# Nanobody substitutions against a bacterial serine acetyltransferase

The target was a bacterial serine acetyltransferase, an enzyme of cysteine biosynthesis, and the binder was a 117-residue nanobody (VHH).

Target sequence, possibly a single domain: MVESITKPIVSATEADWSREKPSNWWEPSRQLLKSIRNYQKWQQQGGIFGYFLCRWNIIQYRFWSVVTATDIPLNCQIQGGLVLPHPNGIVIHPSASIGPNCMIFQQVTIVADVKIGGHVDIGAGAKIIRSVTIGDHALIGANAVVICDVPPGATAVGIPAKIIEKKTPKV

Starting nanobody: QVQLAESGGGLVQPGGSLRLSCSASGGIDSFSWVGWYRQAPGKQRELVASIWLDSDGKTNYADSVKGRFTISRDNVEKRVYLEMNNLKPEDTAVYYCNAYRGRDSYWGQGTQVTVSS

Backbone model:
Amino acid sequence: MVESITKPIVSATEADWSREKPSNWWEPSRQLLKSIRNYQKWQQQGGIFGYFLCRWNIIQYRFWSVVTATDIPLNCQIQGGLVLPHPNGIVIHPSASIGPNCMIFQQVTIVADVKIGGHVDIGAGAKIIRSVTIGDHALIGANAVVICDVPPGATAVGIPAKIIEKKTPKV
Amino acid sequence: QVQLAESGGGLVQPGGSLRLSCSASGGIDSFSWVGWYRQAPGKQRELVASIWLDSDGKTNYADSVKGRFTISRDNVEKRVYLEMNNLKPEDTAVYYCNAYRGRDSYWGQGTQVTVSS
């Protein structure tokens, strides 16, 4: 038996869409994302069916936005595989871009022109309040106030957020 | 094993210029982000300039050096430069190159810059 001794590496470039797939009807964060994804799909398609399916998904989106208490706009630029363990209080500006397989906890605010790479985990209450770039595999600590770029793989914590250096293991 | 090396430091008079260079043993172009830090005696290490290598080439500067320092890369020589102009005594510090490849962070040993009459 091959032991899973290495932690699976979450891709920063290849969206794992199964992360967004609801397993039952009452998975509000996944239903919200599904409505956004379907809206964007049908809006690009156009035509009479596209019009009606867009309208249907707007209704779904409004319902799930109320249930989740979330402000993620229909025209968001968020790649696949997004996980919202607790979606309440998340606010994302439509001009922000977010790469694949990110995880965003409750009460996170992301302002205009923020660029977030793939596999970025954003802790509860974090405020990304300047147009910064956050590199792939970065970790944003809970309640961090991010006002400067975060290098790939770096951990940012505090108010204002500072980069925590991790020693590269030597074995 | 990757090693970063800084060069170009030295003694200069106020108002002078220096150009620091950062290189890596396998070429700096395999990195996604490079930053120049400085640490004056008794002070905390601070980021003074940074450049993203794997996308739009975005640069950032600390307010204290904006307009005087320029970070750039040379794709032919595979180096990152820090052009330091109009140097002031408060710019005196050891300057370090820091680079990221994937999740791994690498540092150079530092180069001394001294601005003195």

The site lay in target loops, mainly K115, S131 to H137, D149 to A154 and E165. Numbering is sequential along each chain and follows no antibody scheme. Every structure and reported effect came from computational prediction, not from measurement.

At the start, binder W33 (CDR1) and Y100 (CDR3) rested against target P151 and P152. In CDR2, W52, D56 and K58 reached target residues including K115, T133 and D149. Framework N60 also met D149, while R103 (CDR3) met H137 and framework W107 met E165. Each trial was compared with the baseline, the best design up to that point. All substitutions were in the binder.

## Trial 1: W52E, D56Q, N98Y

With W52E, D56Q and N98Y installed, the nanobody was predicted to be a far inferior binder. In the baseline, W52 lay against target T133, G135, D149 and P152 and hydrogen-bonded to D149, D56 formed a salt bridge with K115, and N98 (CDR3) had no stable contact. The variant could not be placed reliably. Glutamate beside the acidic D149 may have been unfavorable, but no substitution was tested alone.

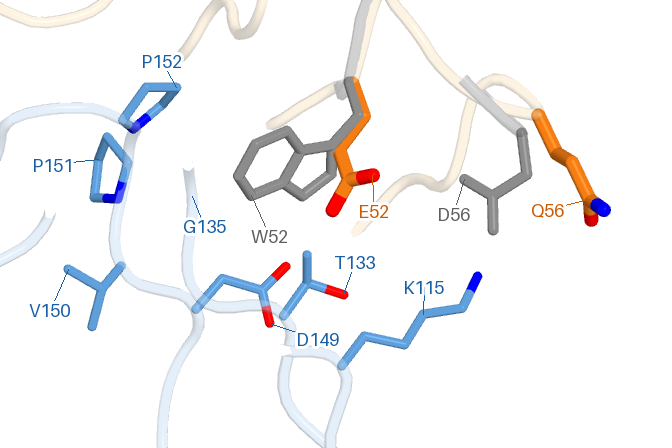
W52E and D56Q on the baseline pose near target K115 and D149, with old side chains gray, new ones orange and target residues blue. Dashes in these pictures mark polar contacts in a single prediction; the description keeps to bonds found in a majority of the models.

## Trial 2: W52R, K58F, S105Y

The W52R, K58F, S105Y variant's predicted engagement with the target faded sharply, leaving no dependable pose. Besides replacing the tryptophan, it removed K58, which had hydrogen-bonded to target T133 and formed a salt bridge with D149. Phenylalanine can do neither. S105 (CDR3) had made no consistent contact.

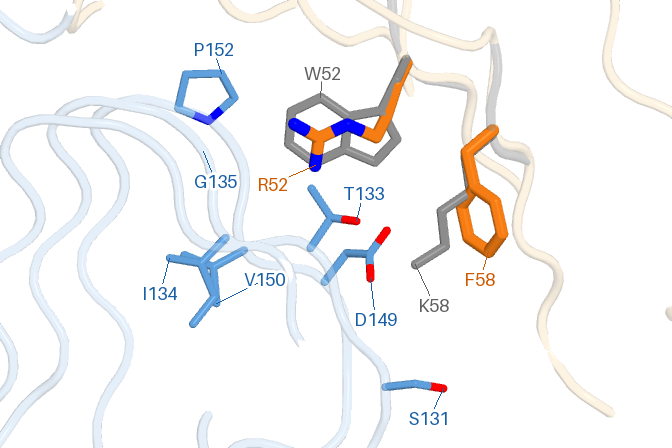
W52R and K58F on the baseline pose, with target T133, D149 and P152.

## Trial 3: W52S

What W52S did to predicted binding was weaken it greatly. This substitution alone left the binding mode uncertain. Serine can donate a hydrogen bond, but was probably too small to reach target D149 or cover the surface from T133 to P152 as the indole ring had.

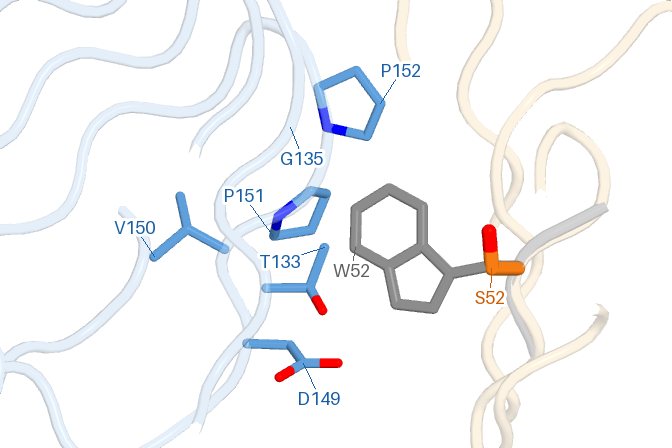
W52S on the baseline pose, with target T133, G135, D149 and P152.

## Trial 4: S105A

With S105A installed, the nanobody was predicted to be a superior binder, and it became the baseline. Unlike the starting serine, alanine sat against target K166. The R103 backbone gained a hydrogen bond to K166, and W52 extended its contact to V150 and P151. These wider changes suggested a small shift in how the binder was seated.

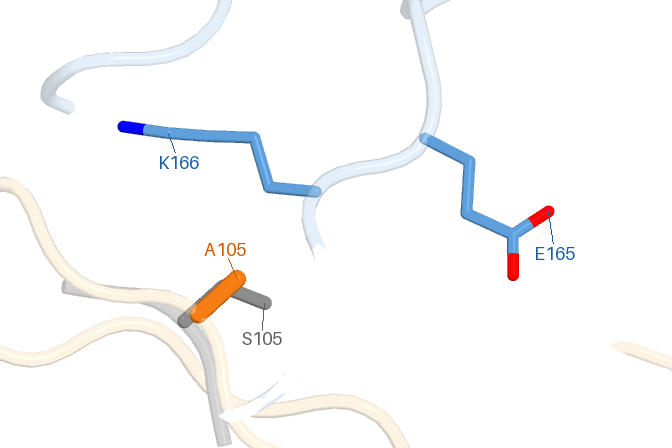
S105A with target E165 and K166.

## Trial 5: R103G, A105N

Modelled engagement fell steeply for the R103G, A105N variant, which found no convincing placement. R103 had touched and hydrogen-bonded to target H137, with its backbone bonded to K166, and A105 had touched K166. Glycine may have loosened CDR3, or the larger, polar asparagine may have fitted poorly.

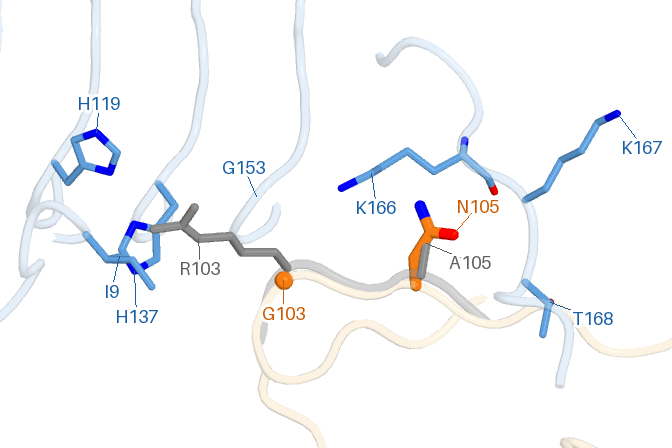
R103G and A105N on the baseline pose, with target H137 and K166.

## Trial 6: D29S, A105S

Together, D29S and A105S weakened predicted binding. Position 29 (CDR1) had no lasting target contact with either residue. The restored serine still touched target K166, so that contact alone did not explain alanine's earlier advantage. Binder Y100 gained G153, but D104, Y106 and W107 lost contacts with target T168 or P169, suggesting that the end of CDR3 had shifted.

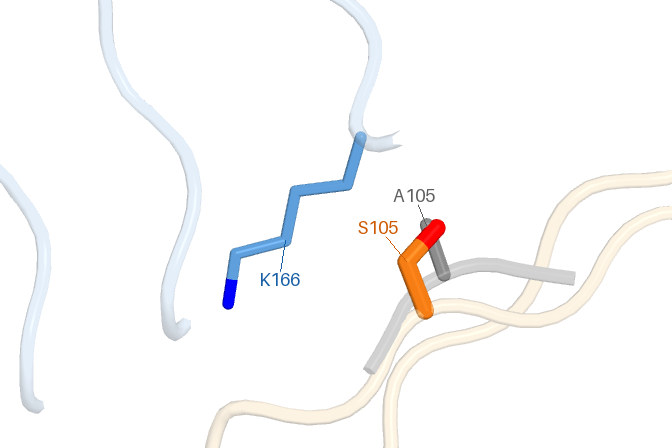
A105S beside target K166.

## Trial 7: W52A

With W52A installed, the nanobody was expected to be a much poorer binder, and its position on the target was unresolved. W52 had spanned target T133, G135 and D149 to P152. A methyl group could presumably replace neither that broad contact nor the hydrogen bond to D149.

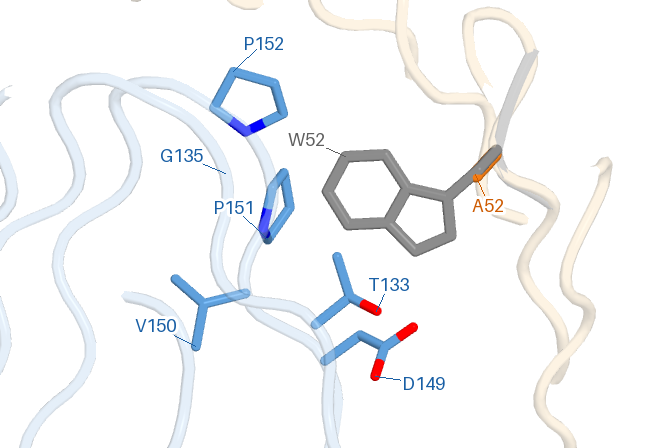
W52A on the baseline pose, with target T133, G135 and D149 to P152.

## Trial 8: D56G, Y100D, Y106D

The D56G, Y100D, Y106D variant's predicted engagement dropped heavily, and no credible pose emerged. Glycine removed the charge that had paired with target K115. Y100 had rested on P151, P152 and A154, and Y106 (CDR3) on T168 and P169. Short, charged aspartates were probably poor partners for these largely nonpolar surfaces.

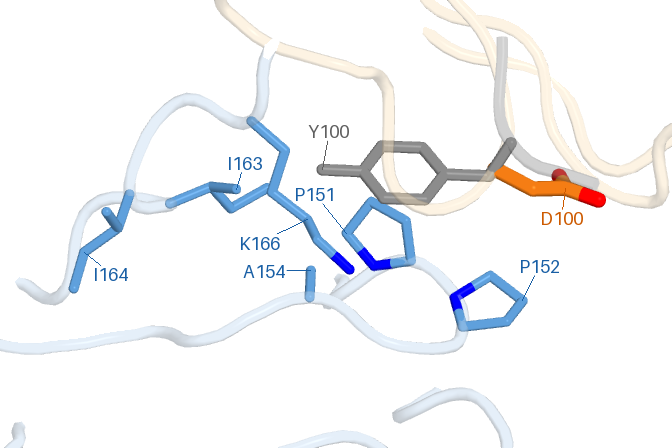
Y100D on the baseline pose, with target P151, P152 and A154.

## Trial 9: D56E, Y100R

What D56E and Y100R did to predicted binding was strengthen it greatly, and both entered the baseline. The longer E56 kept the salt bridge with target K115. R100 gave up tyrosine's contact with A154, but still lay along P151 and P152 and added a hydrogen bond to the P152 backbone. Arginine's aliphatic stem and polar tip plausibly suited both roles, although neither substitution was isolated.

The gain came despite losing the bond from binder R45 to target E165, the R103 backbone bond to K166, and W52's contact with P151.

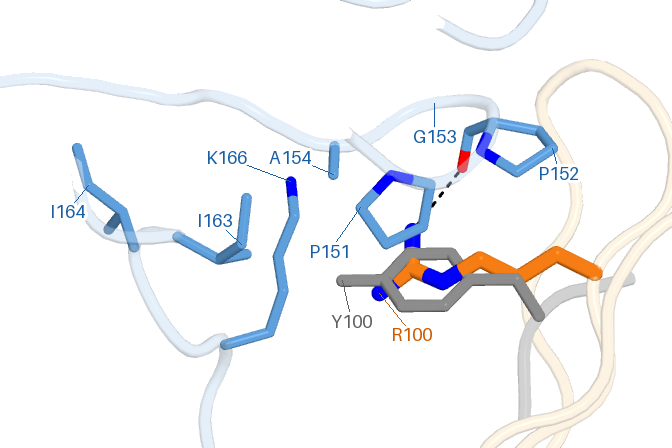
Y100R with target P151, P152, G153 and A154.

## Trial 10: F31L, R103A, D104K

With F31L, R103A and D104K installed, the nanobody was predicted to be a better binder, and all three were carried forward. Alanine touched target H137, as arginine had. Positions 31 (CDR1) and 104 (CDR3) made no persistent contact before or after, so the contacts at the substituted positions did not explain the gain. In this new baseline, R100 also formed a salt bridge with target E165.

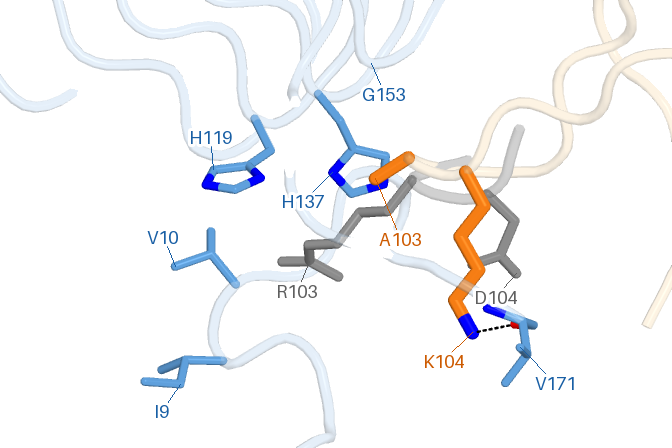
R103A and D104K, with target H119, H137 and G153.

## Trial 11: R100D, A103I, Y106L

Computed engagement declined sharply for the R100D, A103I, Y106L variant, which had no trustworthy pose. Aspartate replaced the arginine that had served target P151, P152 and E165, and might have repelled E165. Isoleucine added bulk where A103 had met H137, while Y106 no longer had a regular contact to lose.

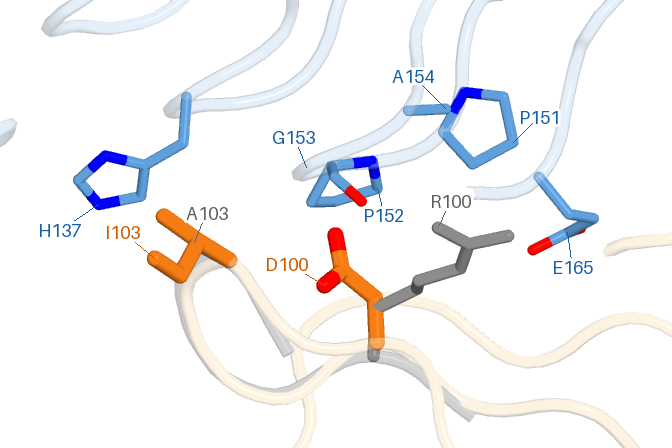
R100D and A103I on the baseline pose, with target H137, P152 and E165.

## Trial 12: W52V

W52V greatly weakened predicted binding and left the pose undetermined. W52 had covered target T133, G135, V150 and P152 and hydrogen-bonded to D149. Valine is hydrophobic but short and has no side-chain donor, so nonpolar character alone seemed insufficient.

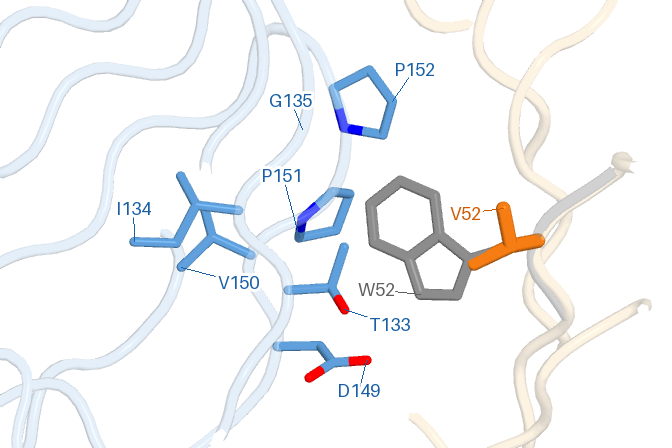
W52V on the baseline pose, with target T133, G135, D149 and P152.

## Trial 13: E56I, G102R, A103I

With E56I, G102R and A103I installed, the nanobody was modelled as a much weaker binder. The uncharged I56 lost the salt bridge to target K115, and binder N60 lost its hydrogen bond to D149. G102 (CDR3) had grazed D136, H137, P152 and G153, whereas arginine brushed only P152. I103 kept H137 and added G153, which apparently did not make up for the losses.

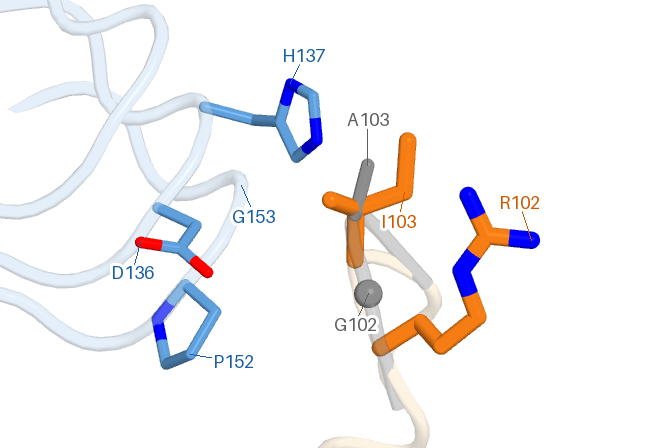
G102R and A103I, with target D136, H137, P152 and G153.

## Trial 14: W52M, K58R, G102F

The W52M, K58R, G102F variant's predicted engagement faded severely, with no reliable placement. Flexible methionine lacked the flat ring and the donor that W52 had offered to target D149. Arginine preserved the charge K58 had paired with D149, and phenylalanine put a ring where G102 had only skimmed the target. Losing the tryptophan may have been enough, given the earlier single substitutions.

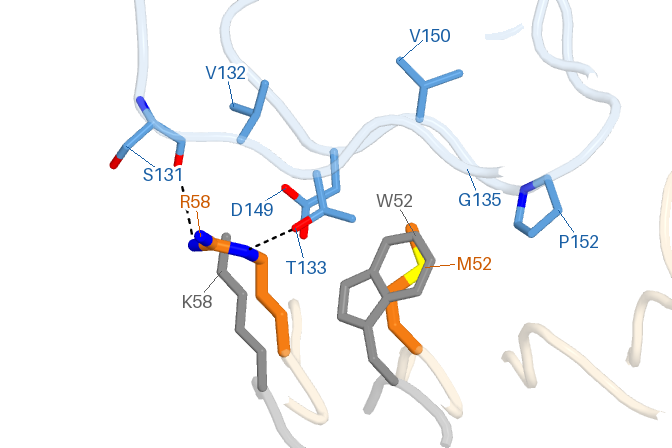
W52M and K58R, with target T133, D149 and P152.

## Trial 15: K58R, K104V

What K58R and K104V did to expected binding was weaken it. R58 kept lysine's salt bridge with target D149 and added a hydrogen bond to T133, while position 104 had no stable contact with either residue. The contacts did not account for the decline.

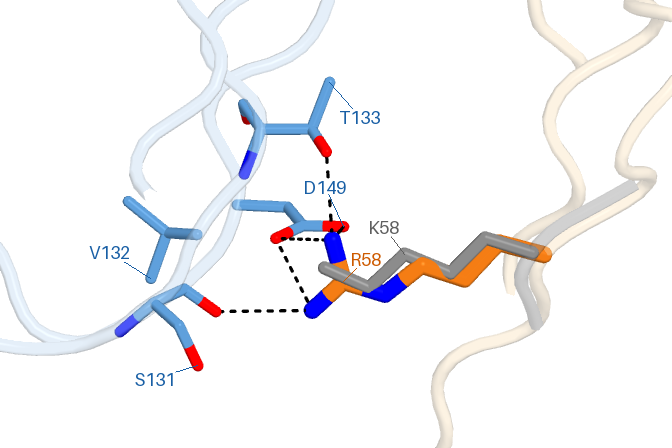
K58R with target S131, T133 and D149.

## Trial 16: R100Y, A103R

With the starting residues restored by R100Y and A103R, the nanobody was predicted to be a far inferior binder. Y100 touched target P151, P152 and G153 but lacked arginine's bonds to the P152 backbone and E165. R103 still touched H137, and binder Y37 gained contact with E165. The result supported the idea that R100's polar bonds mattered, though both positions changed together.

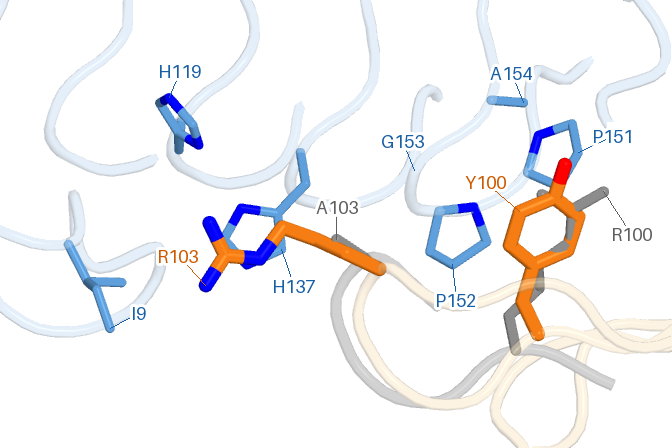
R100Y and A103R, with target H137, P151, P152 and G153.

## Trial 17: G102T, K104G

The G102T, K104G variant's predicted engagement faded. Threonine kept glycine's faint contact with target D136 and H137 but not with P152 and G153. Position 104 remained without a consistent partner. Altered CDR3 shape or the lost positive charge may have contributed, but such slight contacts settled little.

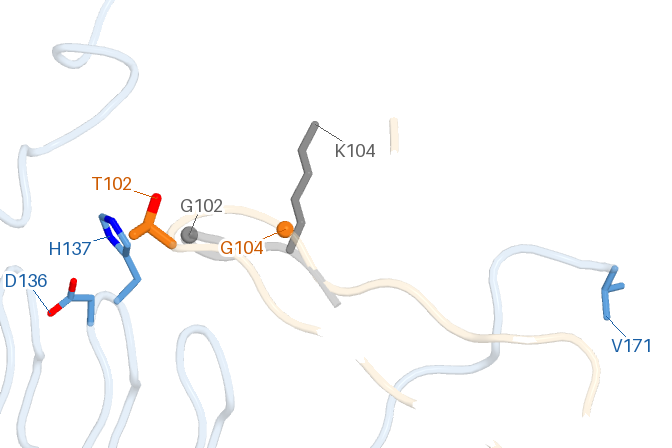
G102T and K104G, with target D136, H137 and V171.

## Trial 18: E56I, R100N, G102K

E56I, R100N and G102K greatly weakened modelled binding, and no pose could be assigned with confidence. The substitutions removed the charges that had paired with target K115 and E165. Asparagine was probably also too short to follow R100's path along P151 and P152, while lysine added bulk where G102 had skimmed the surface.

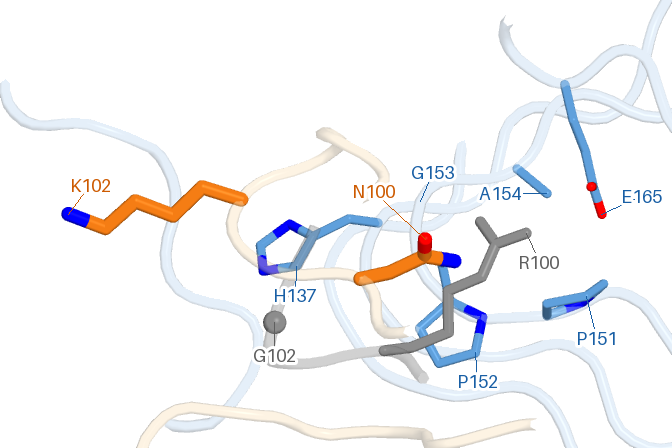
R100N and G102K on the baseline pose, with target H137, P152 and E165.

## Final design

The best design came from trial 10 and carried F31L, D56E, Y100R, R103A, D104K and S105A. It was predicted to bind far better than the starting nanobody, with a confidently modelled interface.

Final nanobody: QVQLAESGGGLVQPGGSLRLSCSASGGIDSLSWVGWYRQAPGKQRELVASIWLDSEGKTNYADSVKGRFTISRDNVEKRVYLEMNNLKPEDTAVYYCNARRGAKAYWGQGTQVTVSS

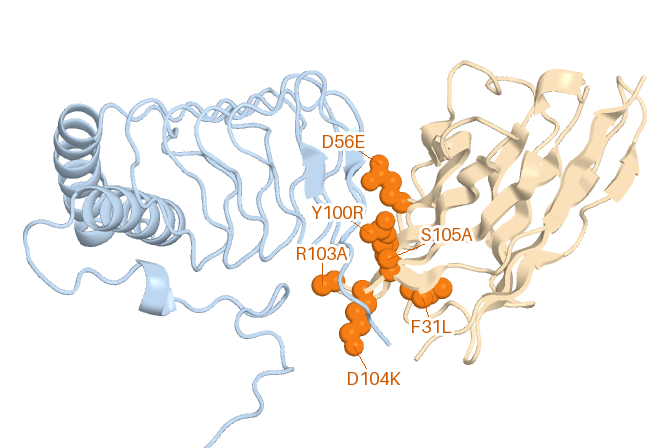
The final complex, with the target pale blue, the binder pale orange and side chains that differ from the start as orange spheres.

## What the target wants from a binder

The predictions favored tryptophan at binder position 52, covering target T133, G135, V150 and P152 while hydrogen-bonding to D149. Around it, they favored an acid at 56 facing K115, lysine at 58 facing D149, and arginine at 100 lying along P151 and P152 and reaching E165. W33 on the two prolines and N60 at D149 completed this core but were never varied.

In CDR3, the predictions favored small residues: glycine at 102, alanine at 103 against H137, and alanine at 105. Only S105A was shown to help on its own, and the separate contributions of L31 and K104 remained unknown.

The clearest thing to avoid was replacing W52, which carried a large predicted cost every time. Variants with no acid at 56, aspartate or asparagine at 100, or any side chain at 102 also fared worse, though always alongside other substitutions.